The target is a DUF4783 domain-containing protein from Sphingobacteriaceae.

Target sequence: MIYFARHITTPKPKTNNPMKRWILTLLFALGFTLSHSQQKNYKPLLDTFLLHAQDNFKEIATEANDTSVFSPSKLQADIGNVKIARYPNVTTLNWIIPLKQSVDIQDMVKTFIKEHFSDTIHFKIVTDGTKKEGYKTTNIYELKDDEKPLVIFRTILYKGEKNNGNFTITIYGK

Starting minibinder: MFLELLLKLFPEDQKEEIEEFFEEYFEELLKEAKKEYPDFEKSGRYAIFLAEVPLFFEEYLEFKKKNK

A model of the two together, with the target as the first chain:
Amino acid sequence: MIYFARHITTPKPKTNNPMKRWILTLLFALGFTLSHSQQKNYKPLLDTFLLHAQDNFKEIATEANDTSVFSPSKLQADIGNVKIARYPNVTTLNWIIPLKQSVDIQDMVKTFIKEHFSDTIHFKIVTDGTKKEGYKTTNIYELKDDEKPLVIFRTILYKGEKNNGNFTITIYGK
Amino acid sequence: MFLELLLKLFPEDQKEEIEEFFEEYFEELLKEAKKEYPDFEKSGRYAIFLAEVPLFFEEYLEFKKKNK
């Protein structure tokens, strides 16, 4: 009979807790690995920038710069630099990304455009230039108000090495 | 015209960078923007291109900062 086997299930060990240390090590390593190997998802950040266009970027703009139309955005990405430009009649958000670091963002943008702006009843998409020629833009317009873009995606190359340039996302405030 | 605009929009100590930008870069940028679109200068896209010249200069400065 196994009546001792039913009472042999020991209480869990407690002093050293080597399983807890091993679990914590795994969780730390998993978190560290996810931080370094996780595919960056820039779509939520782009969505957030577009939402802030509704209040002319007021919540994420730093103080106006007396000596330049550009000032930093409070909301930044882990690559590039996000700047607010204050012109007399419009405010823009400008996400300036080194071209060498922009591949994942450009790939996201292609999908983003297909998912959000392919409705030709509400949007107009205008593309000029090519990357080979050192200047390419994709301008998104709302058909209800097509005098200014909603957002521009632009590639610019500078002289010198291949991929010396920027990929810039510009969002127009309302 | 554009030189005067940038001199008003940016600090005076950037005058040499502004002049360099126009001499070394802007004319080629405009040429490339026009290359696939012969009526570019009559289009609404040209008006937006012109309005973004300050941004093109700011982008140039960011590039120079990272590649000095």
């Amino acid at each position: 009979m196994i009546y001792f086997a039913r009472h042999i299930t020991t209480p869990k060990p407690k002093t050293n807790n080597p399983m807890k240390r091993w679990i914590l090590t795994l969780l730390f390593a998993l978190g560290f690995t996810l931080s370094h190997s996780q595919q960056k998802n820039y779509k939520p950040l782009l969505d957030t920038f577009l939402l802030h266009a509704q209040d002319n970027f007021k919540e994420i703009a730093t103080e106006a710069n007396d000596t330049s139309v550009f000032s930093p955005s409070k909301l930044q990405a882990d690559i590039g630099n996000v700047k607010i430009a204050r012109y007399p009649n419009v405010t823009t958000l400008n996400w300036i990304i080194p071209l060498k670091q922009s591949v994942d963002i450009q790939d996201m943008v292609k999908t983003f455009i297909k998912e959000h702006f392919s409705d030709t009843i509400h949007f107009k998409i205008v593309t000029d230039g090519t990357k080979k020629e050192g200047y390419k833009t994709t301008n998104i317009y709302e058909l209800k108000d097509d005098e200014k873009p909603l957002v521009i995606f632009r590639t610019i190359l500078y002289k010198g090495e291949k991929n010396n340039g920027n990929f810039t996302i510009t969002i127009y405030g309302k | 015209m554009f030189l005067e605009l940038l001199l008003k929009l940016f600090p005076e100590d950037q005058k040499e960078e502004i002049e360099e930008f126009f001499e070394e870069y802007f004319e080629e940028l405009l040429k490339e923007a026009k290359k696939e679109y012969p009526d570019f200068e009559k289009s609404g896209r040209y008006a937006i291109f012109l309005a973004e010249v300050p941004l093109f200069f700011e982008e140039y400065l960011e590039f120079k900062k990272k590649n000095k």

The structures and outcomes below are all computed predictions, plausible but unconfirmed by measurement.

With I48T/E58Y, the binder is predicted to hold the target less tightly than the starting design does. In the binder's third helix, I48 rests against target P149, while E58 touches target F70 and forms a salt bridge with K83. The mutant cannot be placed reliably, and neither swap can be blamed alone.

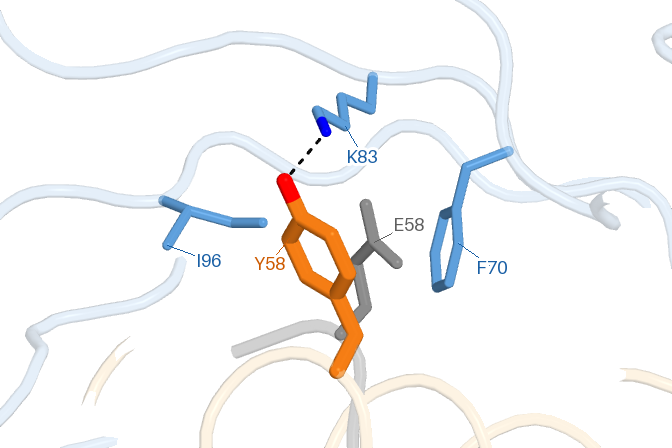
E58Y beside target F70, K83 and I96, with the old side chain gray, the new one orange and target residues blue. Throughout, dashed lines are the polar contacts of just the one model drawn; the text follows the consensus of the predictions, so the two can differ.

Relative to the starting design, Y25W is expected to bind worse. Y25, in the second helix, lies against target I156 and Y158. The larger indole may fit poorly there, though its position is uncertain.

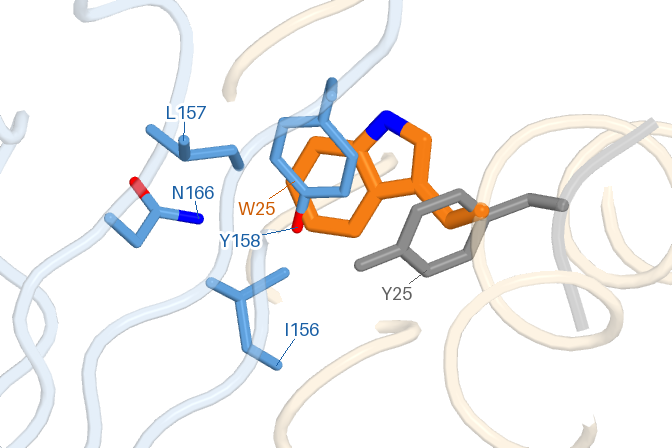
Y25W laid onto the earlier pose, near target I156 and Y158.

The F63R mutant, also built from the start, is modelled as the weaker binder. F63, late in the third helix, contacts target Y158 and N164. No dependable pose emerges, but a flexible, charged arginine plausibly replaces that aromatic packing poorly.

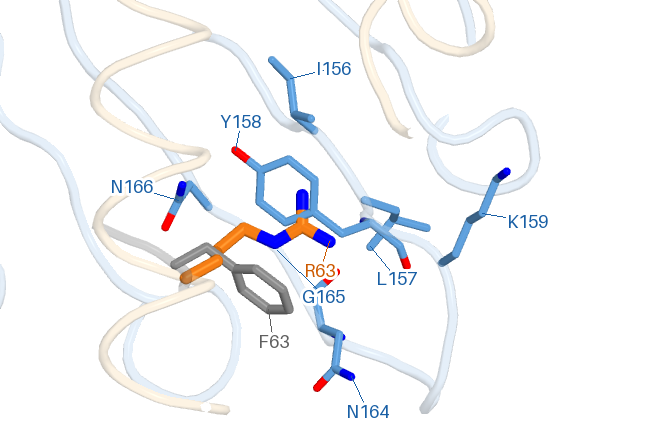
F63R laid onto the earlier pose, near target Y158 and N164.

E59L looks like a step backward in the predictions. From the third helix, E59 forms a salt bridge with target R154, hydrogen-bonds to N166 and T168, and touches I96. The mutant's placement is unclear, but leucine's side chain can supply neither the charge nor hydrogen bonds.

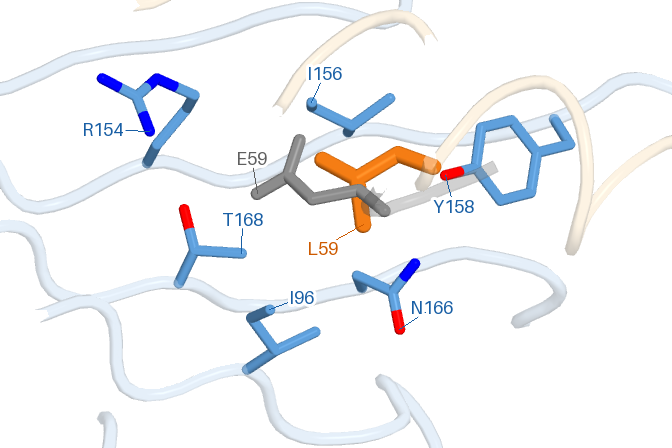
E59L among target I96, R154, N166 and T168.

With E52D/F63R in place, the binder is predicted to underperform the start. Besides removing the F63 ring, this shortens a third-helix acid that pairs with target R154 and hydrogen-bonds to Y172. The pose is uncertain, and since F63R already loses alone, E52D's effect is unknown.

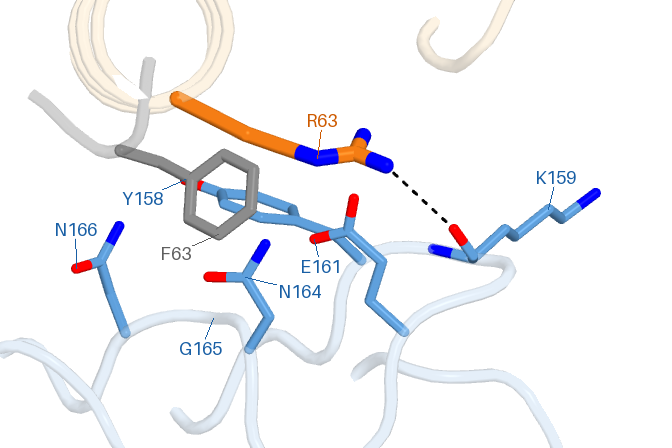
F63R near target Y158, E161 and N164.

With Y25N/A47D/E58Y, computed binding is weaker. The swaps remove the ring lying on target I156 and Y158, add a charge at a third-helix site with no stable contact, and remove an acid paired with target K83. Without a trustworthy pose, the cause stays open.

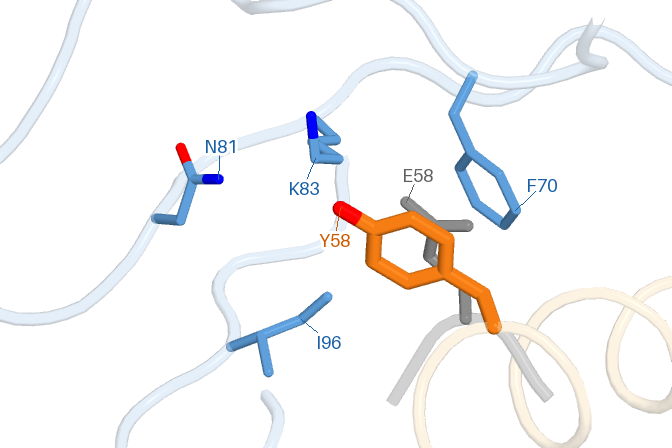
E58Y near target F70, N81, K83 and I96.

Relative to the start, still the best design so far, E62V is expected to bind worse. E62, in the third helix, pairs with target K83 and touches I96. Valine cannot keep the salt bridge and suits helices less well. Either could matter, though the mutant has no reliable pose.

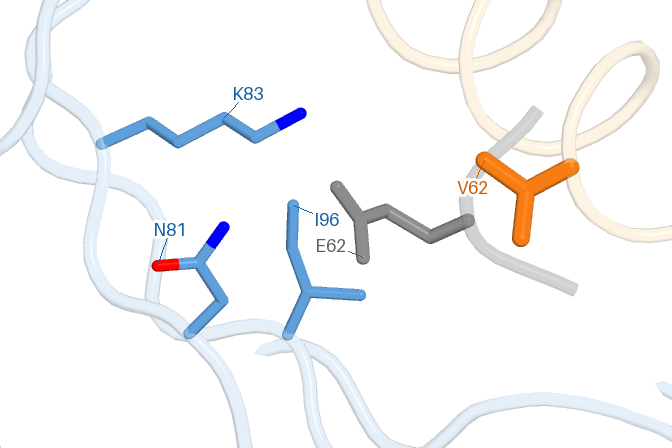
E62V near target N81, K83 and I96.

Built from the start, the R45L/P54G mutant is the stronger predicted binder and becomes the best design so far. Both third-helix swaps reduce direct contact: L45 gives up arginine's packing on target V126 and salt bridge with D128, and G54 only grazes target F70 and Y87, where proline pressed on Y87. The binder shifts, and its L9 gains a backbone-to-backbone hydrogen bond with target V69 and packing against Y87. Removing a mid-helix proline may permit this, but neither swap is tested alone.

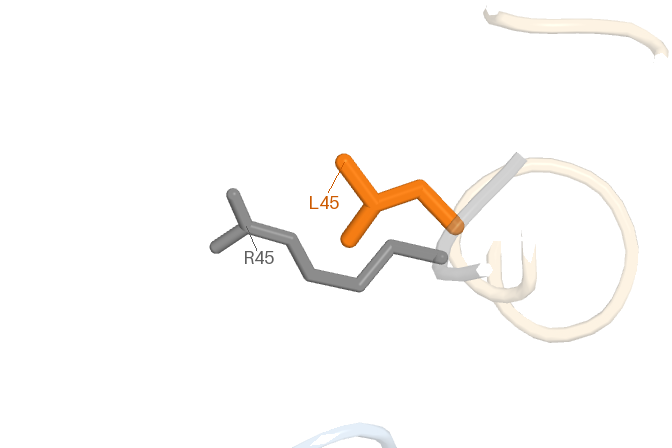
R45L, with the old binder laid onto the new pose and no target residue close enough to draw.

A51L/E59R looks like a large step backward in predicted binding. In the third helix, A51 sits against target Y87 and hydrogen-bonds to it through the backbone, so leucine may crowd the site. E59R turns the partner of target R154 into a like charge. Both explanations are inferences, as the mutant cannot be placed reliably.

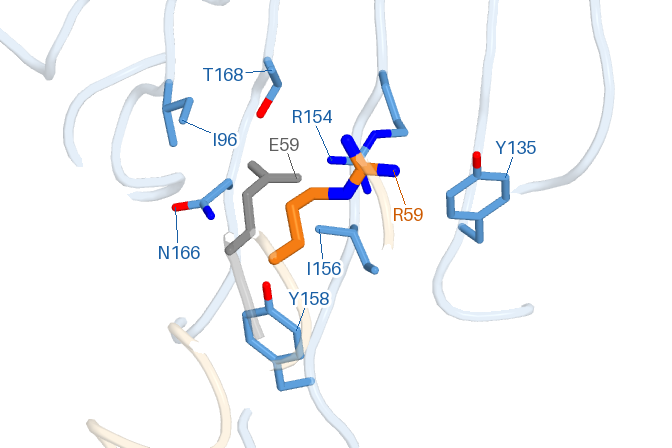
E59R laid onto the earlier pose, near target R154, N166 and T168.

With E58Y in place, the binder is predicted to outperform the best design so far, and the swap is kept. Tyrosine trades the salt bridge with target K83 for packing across F70, K83 and I96, whose nonpolar parts plausibly suit a ring. The pose shifts: binder L3 meets target Y135 and R154, while binder L9 leaves target V69 and Y87. The earlier losses involving E58Y may reflect its companion swaps or the different background.

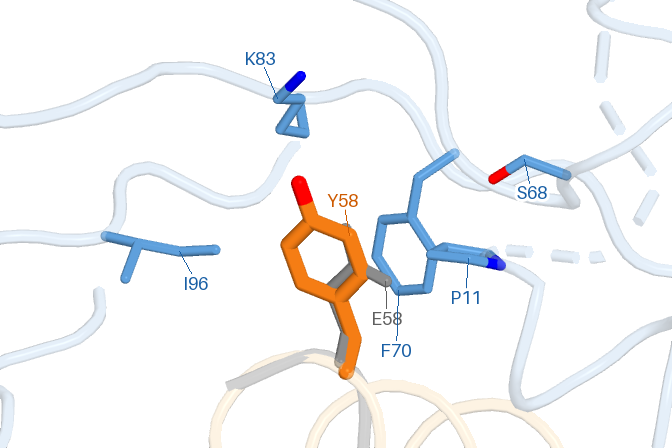
E58Y near target F70, K83 and I96.

With S43T/E52D/F63R, modelled binding is far weaker. Beforehand, loop residue S43 has no stable contact, and E52 now only brushes target I152 and Y172. That makes the loss of F63's packing on target Y158 and N164 the leading suspect, although no reliable pose confirms it.

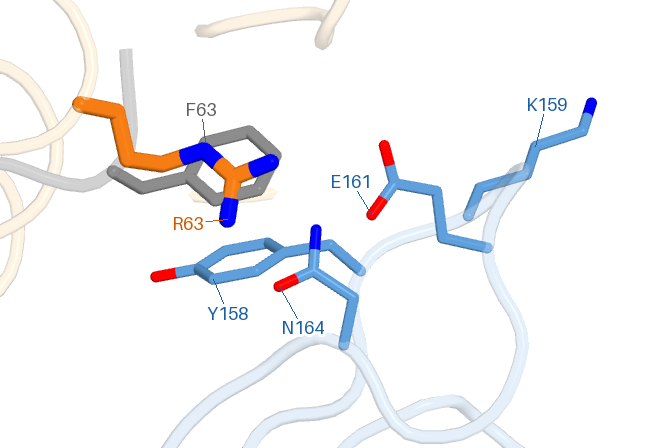
F63R beside target Y158, E161 and N164.

Relative to the best design so far, A47D/E52D/F63R is expected to bind far worse. In a shifted pose, binder position 47 moves from target V90 to N89, and D52 pairs with target R154. R63 keeps target Y158 and gains a salt bridge with E161, but loses N164. Binder L3 also loses its packing. These contacts do not explain so large a drop, and new salt bridges evidently guarantee little.

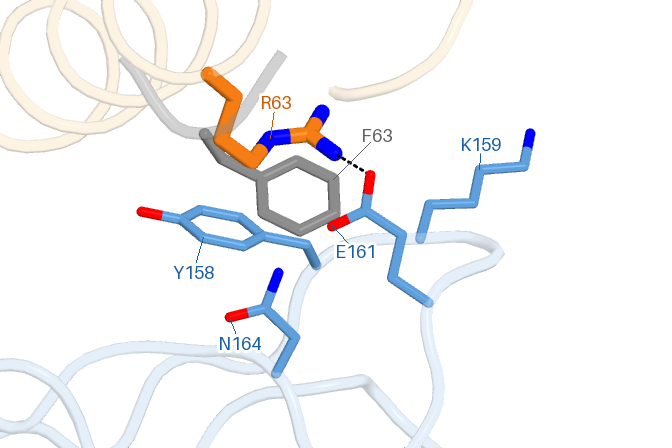
F63R with target Y158, K159, E161 and N164.

The A33L/E52D/F56Q mutant, built from the best design so far, is the stronger computed binder and is carried forward. Neither L33, in the second helix, nor the shortened D52 holds a steady target contact. In the third helix, Q56 lies against target R154, where phenylalanine lay against I156. The pose shifts, releasing binder L3 and restoring L9's contacts with target V69 and Y87. The gain may come from this repositioning, but no single swap can claim it.

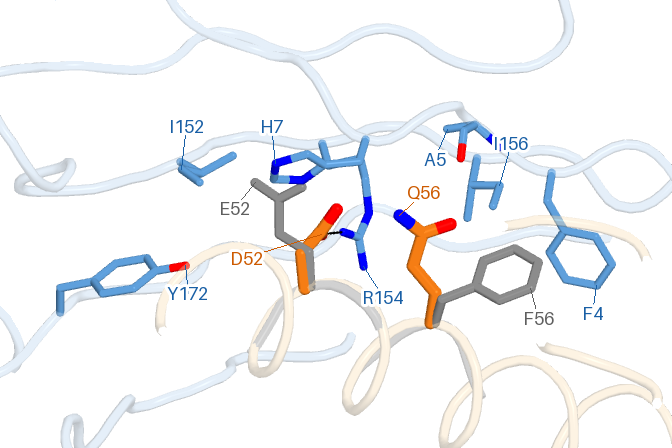
F56Q and E52D near target I152, R154, I156 and Y172.

A47D/I48T looks like an improvement in the predictions, and both swaps stay. Where A47 only skimmed target N89 and V90, D47 hydrogen-bonds to N89. T48 loses isoleucine's contact with target K148 but keeps P149 and Y172, adding a hydrogen bond to the E147 backbone. As the pose adjusts, binder G44 and L45 also reach target E147. Short polar side chains seem to suit these target loops in this background, although each swap appeared earlier in losing combinations.

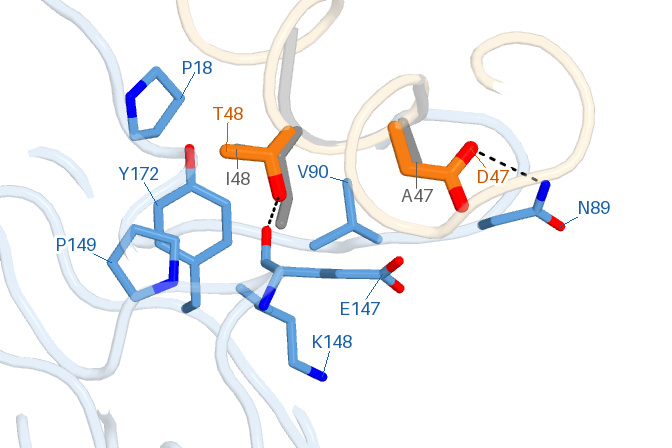
I48T and A47D near target N89, E147, P149 and Y172, with the old binder laid onto the new pose.

With D13S/F63R in place, the binder is predicted to underperform the best design so far. Position 13, in the second helix, has no stable target contact either way. R63 again exchanges target N164 for a salt bridge with E161, and binder E59 loses its packing on target I96 and T168. This fits a preference for phenylalanine at 63.

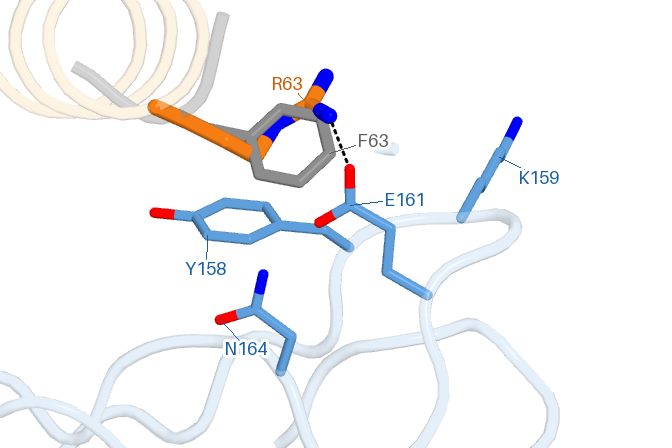
F63R next to target Y158, E161 and N164.

With S43T/E59I, the binder is modelled as holding the target less tightly. Loop position 43 only grazes target E147 before and after. I59 touches target Y158 but gives up glutamate's salt bridge with R154 and hydrogen bonds to N166 and T168, the likelier source of the loss.

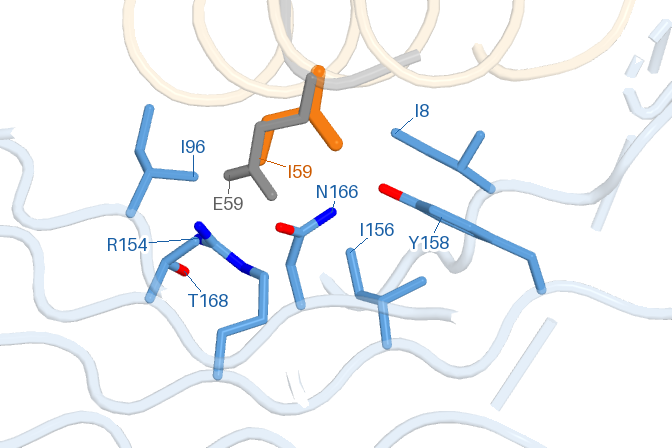
E59I among target R154, Y158, N166 and T168.

The best design overall is A33L/R45L/A47D/I48T/E52D/P54G/F56Q/E58Y. It is predicted to bind far better than the start, with a confidently modelled interface.

Final sequence: MFLELLLKLFPEDQKEEIEEFFEEYFEELLKELKKEYPDFEKSGLYDTFLADVGLQFYEYLEFKKKNK

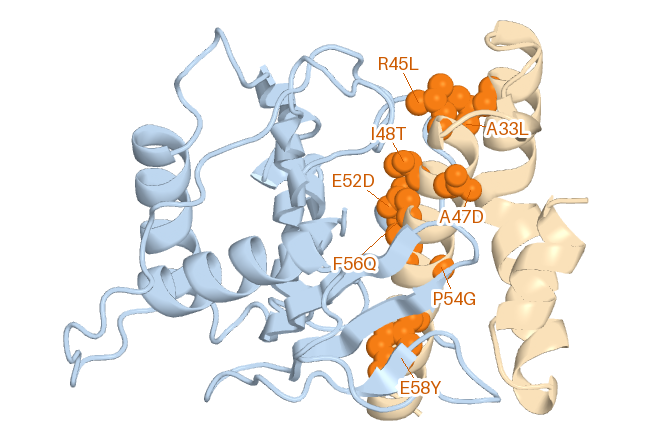
The final complex, with the target pale blue, the binder pale orange and side chains that differ from the start as orange spheres.

The predictions favor a binder whose third helix carries most of the interface. They favor glutamate at 59 for target R154, N166 and T168, phenylalanine at 63 for target Y158 and N164, and, with R45L/P54G present, tyrosine at 58 across target F70, K83 and I96. Earlier in that helix, the polar pair D47 and T48 hydrogen-bonds to target N89 and E147, a small A51 fits against target Y87 and Y172, and a hydrophobic L55 covers target F70 and N94. Outside it, binder L9, F10 and P11 hold the target stretch from T67 to F70.

The predictions argue against hydrophobic or positive replacements at 59 and against arginine at 63, since every mutant carrying one loses. Y25W and E62V also lose, though they are tried only in the starting design. Salt bridges alone are a poor guide, and because the pose moves with every predicted gain, a swap that loses in one combination can still be worth trying in another.